Engineer: A tryptophan lines the hydrophobic pocket of our target, a peptidyl-prolyl cis-trans isomerase. The binder is an antibody Fv.

Target: MSNELQVVDIQPGNGKEVVKGALITTQYNGFLEDGTKFDSSYDRGRPFQCVIGTGRVIKGWDQGLMGMKVGGKRKLFVPAHLAYGDRQIGAHIKPNSNLIFEIELLEVLTRDD

Starting design: VH: QVQLVQSGAEVKKPGASVKVSCKASGYTFTNYDIHWVRQAPGQGLEWMGYIEPGEGYTNYHQNFKDRVTMTRDTSISTAYMELSRLRSDDTAVYYCARRGAPLQPEDDDIPWGQGTTVTVSS VL: DIVMSQSPSSLSASVGDRVTITCKSSQSIYDSNFDKNFLAWYQQKPGKSPKLLIYWASTRASGVPDRFSGSGSGTDFTLTISSLQPEDFATYYCQQSYSGYTFGQGTKLEIK

Backbone model:
Amino acid sequence: MSNELQVVDIQPGNGKEVVKGALITTQYNGFLEDGTKFDSSYDRGRPFQCVIGTGRVIKGWDQGLMGMKVGGKRKLFVPAHLAYGDRQIGAHIKPNSNLIFEIELLEVLTRDD
Amino acid sequence: QVQLVQSGAEVKKPGASVKVSCKASGYTFTNYDIHWVRQAPGQGLEWMGYIEPGEGYTNYHQNFKDRVTMTRDTSISTAYMELSRLRSDDTAVYYCARRGAPLQPEDDDIPWGQGTTVTVSS
Amino acid sequence: DIVMSQSPSSLSASVGDRVTITCKSSQSIYDSNFDKNFLAWYQQKPGKSPKLLIYWASTRASGVPDRFSGSGSGTDFTLTISSLQPEDFATYYCQQSYSGYTFGQGTKLEIK
């Protein structure tokens, strides 16, 4: 895989757009390059909510979800340096792992909402 | 409101085991890790390990790896810490604390349980 | 293991004083993927659970007064209380969360 973030829109959304500092609600699946699923909001039973674009999540998310619209589905290839670098995370994410995410955007809330 | 409520104080003899519970409320239990930290009388905080309650993955500090088992029951939003082969220097207050998930490792707050006193004496 | 060393071990001060506590890690705890230093500061009063004051070295946790500030990067970190209040007499701990979650040994802040 490339050493740069790759962003592929599987389905464009038509709702509110992700902007820096928004509170977003997503569904996601996370995979290693070999197809091993290492995490999933579906398996956890709840959507994942975070503030985006402010360094609270991995850089691949902060960069890769910008501009996404509610109702959209996006696939991210996240090279290790935009994910966890040389850290071991949980049972599956070994040092220098590139990650693949499939993400559906359910909600965007901004300070004006 | 997020709350972590721990089980009551325990008195144990050397060689026994203790199992402390930590019941979570006010948030989605499987979205955050539960950490265990202890503090012996007059001493500092000592990190013991954590459990990821979704899949049950655990990460133990090397000093406890052979004697600690962390588990959870997601149906009642409860984490457990069991320490075996107790010694007198295991006398401490044991805390649970909620921390962030891998995608968002830090949050504006870390809720802590009230602590559970475990006394190990002959 | 990343070892966290706090200085001083104890400190006496008066209300209104500016107080600094230092914390040094045995290796860098800067994470380039988050562009953050994974260093937290906690306050603990006798008989109470620790309370988060600062995370990411310099970010105040929710509800923490402005007189608490954190600084530093890499291996060297400082907690500053700009004007000490009576309720600030406590023990303070640093903790790294870069690799494991090890604490410093603590700094007891006492009223003079």
């Amino acid at each position: 895989m490339s050493n740069e973030l790759q962003v592929v829109d599987i389905q464009p959304g038509n709702g509110k757009e992700v902007v820096k500092g928004a509170l977003i609600t997503t569904q996601y699946n996370g995979f290693l390059e070999d197809g091993t699923k290492f995490d999933s909001s579906y398996d956890r039973g709840r959507p994942f909510q975070c503030v985006i674009g402010t360094g609270r999540v991995i850089k691949g998310w902060d960069q890769g979800l910008m501009g996404m619209k509610v109702g959209g589905k996006r696939k991210l290839f996240v090279p290790a340096h935009l994910a966890y670098g040389d850290r071991q995370i949980g049972a599956h994410i070994k040092p220098n792992s590139n990650l693949i995410f499939e993400i559906e955007l359910l909600e965007v809330l901004t300070r004006d909402d | 409101q997020v709350q972590l409520v721990q089980s009551g104080a325990e008195v144990k003899k050397p060689g026994a085991s203790v199992k402390v519970s930590c019941k979570a409320s006010g948030y989605t239990f499987t979205n955050y890790d539960i950490h265990w930290v202890r503090q012996a009388p007059g001493q500092g905080l000592e990190w013991m390990g954590y459990i990821e309650p979704g899949e049950g993955y655990t990460n133990y500090h090397q000093n406890f790896k052979d004697r600690v088992t962390m588990t959870r029951d997601t149906s009642i939003s409860t984490a457990y810490m069991e320490l075996s082969r107790l010694r007198s220097d295991d006398t401490a207050v044991y805390y649970c604390a909620r921390r962030g998930a891998p995608l968002q490792p830090e949050d504006d707050d870390i809720p802590w349980g009230q602590g559970t006193t475990v006394t190990v004496s002959s | 293991d990343i070892v966290m060393s706090q200085s001083p071990s104890s400190l006496s001060a008066s209300v209104g004083d500016r107080v600094t506590i230092t914390c040094k890690s045995s290796q860098s705890i800067y994470d380039s993927n988050f562009d953050k230093n994974f260093l937290a500061w906690y306050q603990q009063k006798p008989g109470k659970s620790p309370k988060l004051l600062i995370y990411w070295a310099s970010t105040r946790a929710s509800g923490v007064p402005d007189r608490f500030s954190g600084s530093g990067s890499g291996t060297d970190f400082t907690l500053t209380i700009s004007s000490l209040q009576p309720e600030d007499f406590a023990t303070y701990y640093c903790q790294q969360s870069y690799s494991g979650y090890t604490f410093g040994q603590g700094t007891k802040l006492e009223i003079k």

Analyst: All structures and outcomes here are computed, not measured. Numbering is sequential along each chain. Binder residues carry VH or VL, and the others are the target's. That tryptophan is Trp61, and VH Leu103 rests against it.

Engineer: What happens with VL aspartate 35 to proline plus VL tyrosine 55 to threonine?

Analyst: The aspartate, in CDR-L1, has no lasting target contact, while the framework tyrosine hydrogen-bonds to Arg56. Predicted affinity is far lower. No reliable pose emerges, and neither edit can be blamed alone.

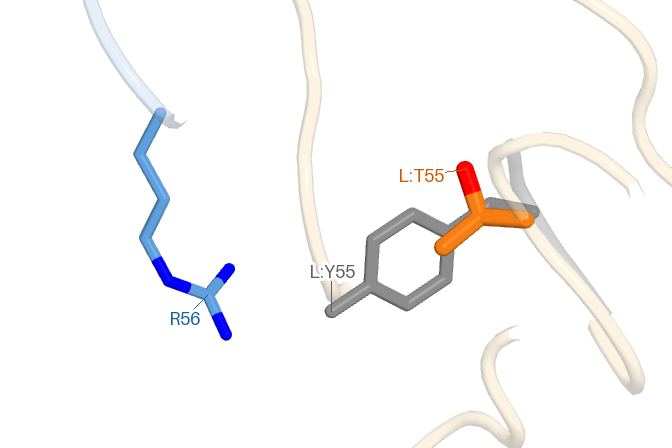
VL tyrosine 55 to threonine is overlaid on the parent's pose near Arg56, with the old side chain gray, the new orange and the target blue. Throughout, dashed lines are the polar contacts of just the one model drawn; a bond that most other predictions lack is treated as absent in the text.

Engineer: And VH asparagine 31 to glutamate?

Analyst: This CDR-H1 asparagine only grazes Arg44, Arg46 and Pro47. The modelled interface improves, making this variant the parent for further edits. Glutamate forms a salt bridge with Arg46, the likely source of the gain.

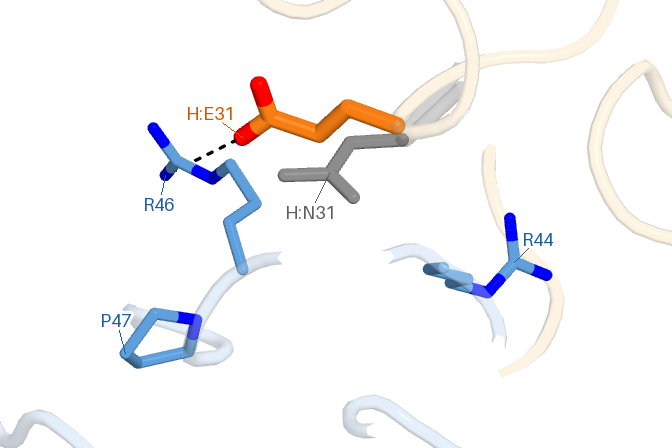
VH asparagine 31 to glutamate is shown with Arg44, Arg46 and Pro47.

Engineer: What about VH glutamate 55 to tyrosine?

Analyst: The glutamate, in CDR-H2, sits near the similarly charged Asp43. The edit is expected to hurt, so the parent stays. Tyrosine lies against Lys37, Phe38, Asp39 and Asp43, but VH Leu103 loses Phe101 and VL Tyr55 loses its bond to Arg56, perhaps outweighing the gains.

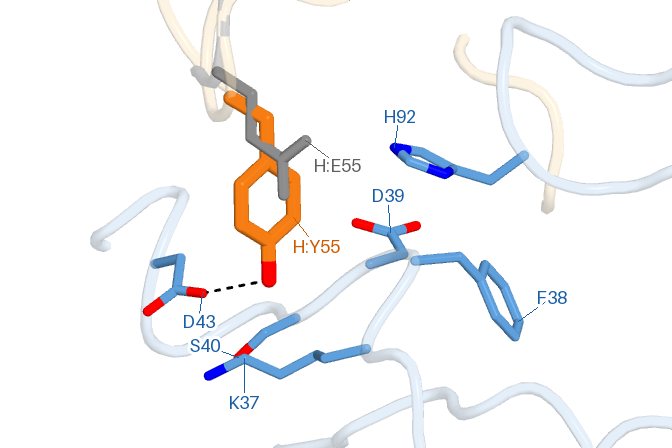
VH glutamate 55 to tyrosine appears with Lys37, Phe38, Asp39 and Asp43.

Engineer: VH glutamine 104 to threonine, together with VL asparagine 33 to valine?

Analyst: The CDR-H3 glutamine touches Phe48, and the CDR-L1 asparagine touches Ala83 and Tyr84. This variant is far inferior by the score. Without a dependable pose, contacts cannot explain why.

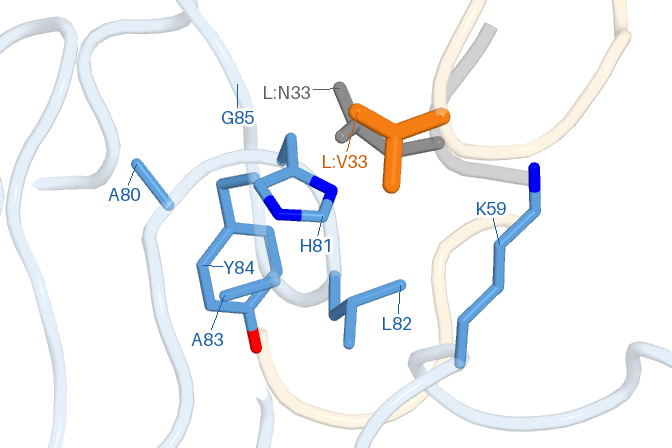
VL asparagine 33 to valine is drawn with His81, Ala83 and Tyr84.

Engineer: How about VH glutamate 31 to glycine with VH glutamate 52 to aspartate?

Analyst: The former pairs with Arg46, while the latter, in CDR-H2, has no stable partner in this parent. Predicted affinity is higher, and both edits carry forward. Glycine merely brushes Arg44, aspartate forms a salt bridge with it, and CDR-H3 gains contacts with Tyr84 and Ile89. The shorter acid may fit better, though neither edit is isolated.

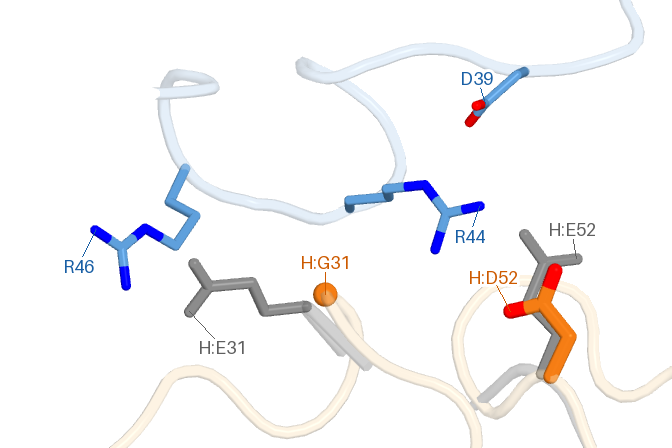
VH glutamate 31 to glycine and VH glutamate 52 to aspartate appear with Asp39, Arg44 and Arg46.

Engineer: What does VH glutamate 55 to tyrosine do on this parent?

Analyst: Here the glutamate just skims Phe38 and His92. The edit is predicted to improve binding and is kept. The ring packs against Asp39, Asp43 and Arg44, with hydrogen bonds to Asp43 and the Ser40 backbone. The earlier tyrosine variant lacks those bonds, so the edits at VH 31 and 52 may let it settle differently.

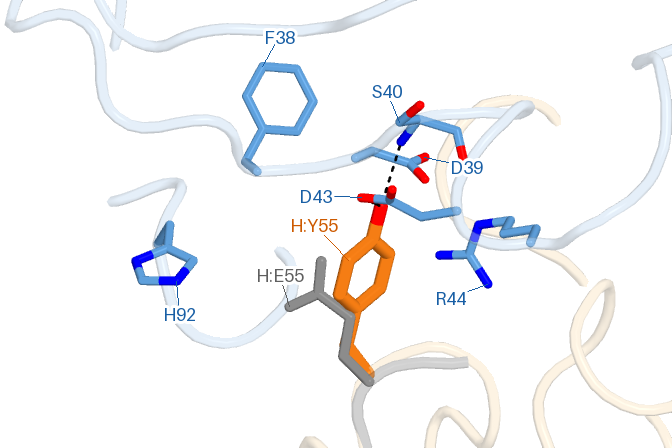
VH glutamate 55 to tyrosine is shown with Asp39, Ser40, Asp43 and Arg44.

Engineer: And VH tyrosine 57 to isoleucine?

Analyst: This CDR-H2 ring lies over Gly90 and Ala91. The modelled interface deteriorates sharply. Isoleucine hardly reaches Ala91 and His92, suggesting it is too short to cover that loop.

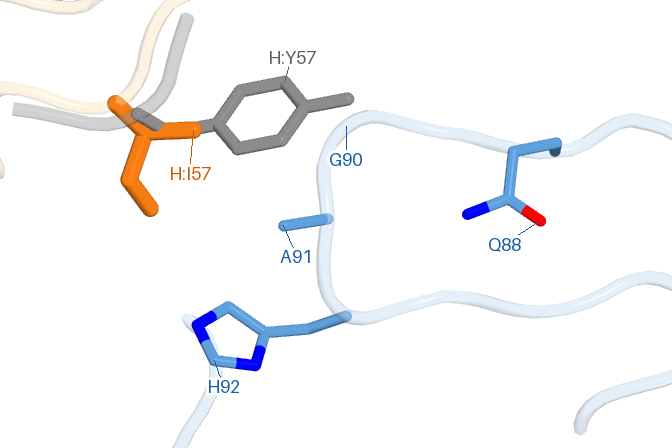
VH tyrosine 57 to isoleucine is drawn with Gly90, Ala91 and His92.

Engineer: VH tyrosine 57 to leucine?

Analyst: The parent still has its ring on Gly90 and Ala91. With leucine, predicted affinity is much lower. Only a faint touch on His92 results, so this loop probably prefers a broad, flat partner.

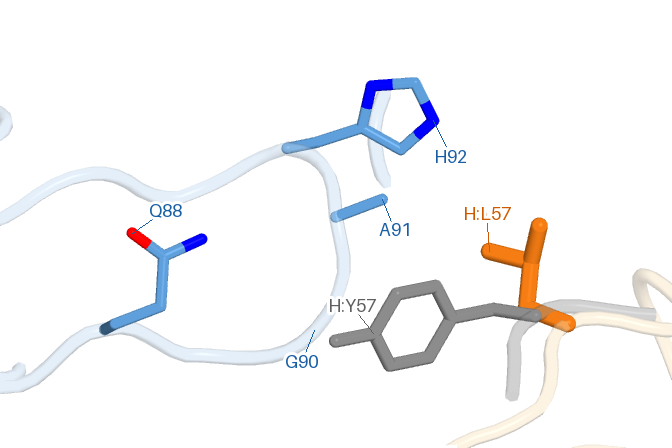
VH tyrosine 57 to leucine appears with Gly90, Ala91 and His92.

Engineer: What comes of VH proline 102 to leucine?

Analyst: This CDR-H3 proline hydrogen-bonds to Tyr84 through its backbone. Predicted affinity is essentially unchanged, so proline stays. Leucine keeps the bond and adds packing on Phe38, Asp39, Tyr84 and Ile89, while VH Tyr57 loses Ala91. More contact evidently need not mean a better design.

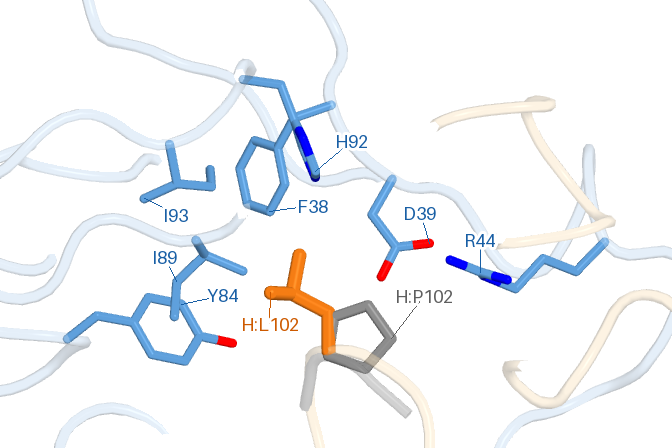
VH proline 102 to leucine is shown with Phe38, Asp39, Tyr84 and Ile89.

Engineer: And VH tyrosine 55 to phenylalanine?

Analyst: The tyrosine bonds to Ser40 and Asp43 and leans on Asp39 and Arg44. The edit is expected to hurt badly. Phenylalanine touches Asp39, Ser40 and Asp43 but makes neither hydrogen bond, which points to the missing hydroxyl.

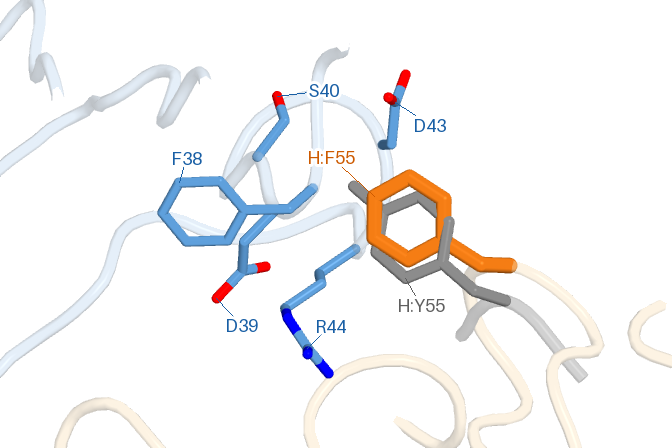
VH tyrosine 55 to phenylalanine is drawn with Asp39, Ser40 and Asp43.

Engineer: How does VL tyrosine 98 to arginine fare?

Analyst: This CDR-L3 tyrosine rests on Arg87 and bonds to it through its own backbone. The variant is superior by the score and becomes the parent. Arginine still packs against Arg87 and adds a salt bridge to Asp86, which plausibly outweighs repulsion between the arginines. VL Asn33 also gains a hydrogen bond to the His81 backbone.

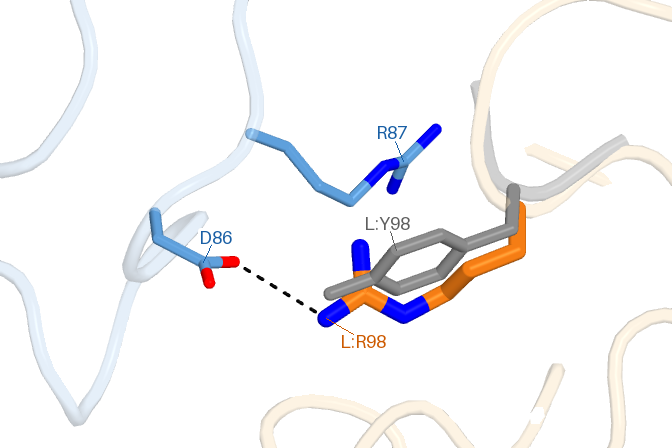
VL tyrosine 98 to arginine appears with Asp86 and Arg87.

Engineer: What about VL tyrosine 55 to lysine?

Analyst: That tyrosine hydrogen-bonds to Arg56. The edit is predicted to impair binding severely. Lysine finds no steady partner, and VH Gln104 and VL Trp56 both lose their packing on Arg56. The tyrosine may hold that arginine in place for them.

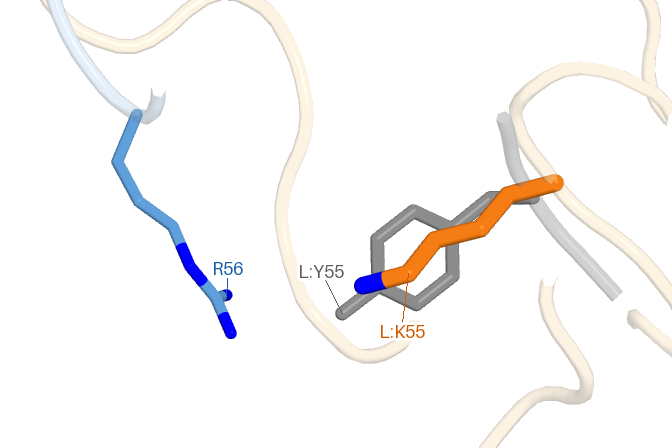
VL tyrosine 55 to lysine is shown with Arg56.

Engineer: VL tyrosine 55 to glutamate?

Analyst: The same bond to Arg56 is the starting point. Predicted affinity is lower. Glutamate makes no lasting contact despite its complementary charge, and VH Gln104 again loses Arg56. Reach and shape seem to matter more than charge.

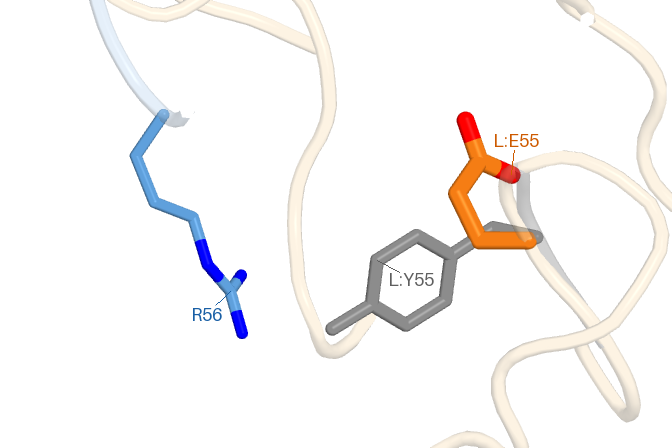
VL tyrosine 55 to glutamate is drawn with Arg56.

Engineer: And VH tyrosine 57 to serine with VL tyrosine 55 to aspartate?

Analyst: In this parent, the VH ring rests on His92 and the VL tyrosine bonds to Arg56. The modelled interface deteriorates greatly. Neither replacement holds a target contact, and Arg56 loses packing partners and its salt bridge with VH Asp108. Both side chains are probably too short, but their effects cannot be separated.

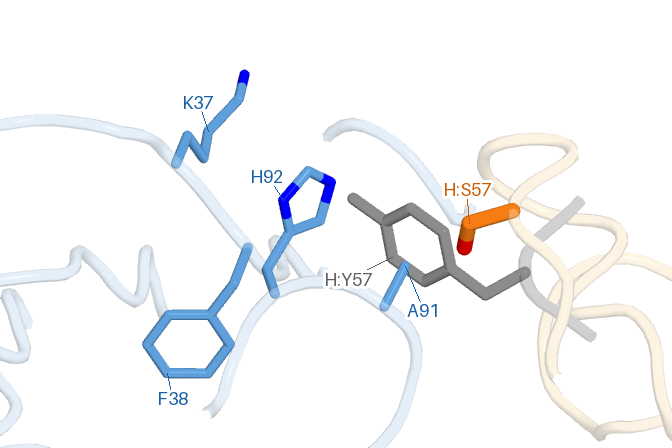
VH tyrosine 57 to serine appears with Ala91 and His92.

Engineer: What does VH tyrosine 55 to leucine do?

Analyst: The tyrosine still spans Asp39, Asp43 and Arg44, bonding to Ser40 and Asp43. This variant is inferior by the score. Leucine retains packing on Asp39 and Asp43 but, like phenylalanine, lacks the hydrogen bonds, which likely explains the decline.

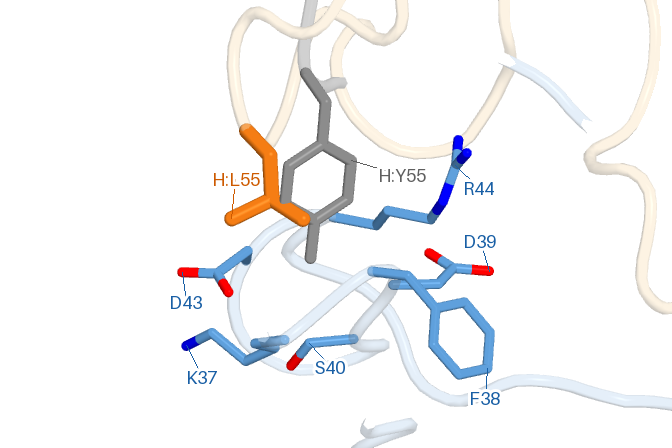
VH tyrosine 55 to leucine is shown with Asp39, Ser40, Asp43 and Arg44.

Engineer: Which design is best overall?

Analyst: The one with VH Gly31, VH Asp52, VH Tyr55 and VL Arg98. Its predicted affinity is far higher than the start's, and its interface is modelled with confidence.

Final design: VH: QVQLVQSGAEVKKPGASVKVSCKASGYTFTGYDIHWVRQAPGQGLEWMGYIDPGYGYTNYHQNFKDRVTMTRDTSISTAYMELSRLRSDDTAVYYCARRGAPLQPEDDDIPWGQGTTVTVSS VL: DIVMSQSPSSLSASVGDRVTITCKSSQSIYDSNFDKNFLAWYQQKPGKSPKLLIYWASTRASGVPDRFSGSGSGTDFTLTISSLQPEDFATYYCQQSRSGYTFGQGTKLEIK

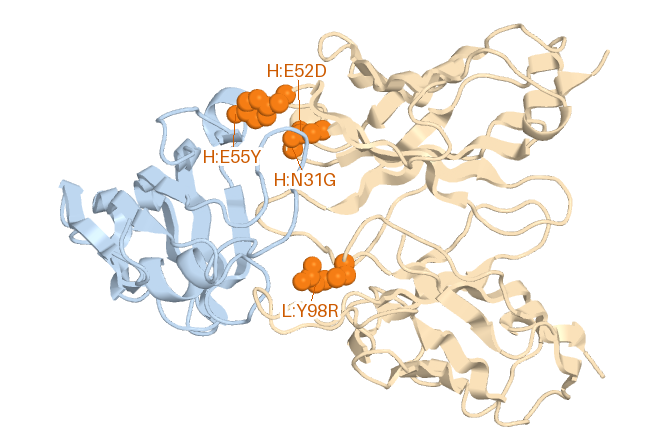
The final complex shows the target in pale blue and the binder in pale orange, with side chains that differ from the start as orange spheres.

Engineer: So what does this target want from a binder?

Analyst: The predictions favor a hydrophobic center, with VH Leu103 among Tyr28, Phe48, Ile58, Trp61 and Phe101, and VL Phe34 against Val57, Ile58 and Tyr84, though no variant tests either. Around it they favor complementary charges: acids at VH 52, VH 108 and VL 31 facing Arg44, Arg56 and Arg87, and arginine at VL 98 facing Asp86.

They also favor tyrosine at VH 55 to bond with Ser40 and Asp43, given VH Gly31 and VH Asp52, at VH 57 to cover the loop around His92, and at VL 55 to hold Arg56. VH 102 accepts proline or leucine. They argue against trading these tyrosines for aliphatic, small or charged side chains, or removing the hydroxyl at VH 55.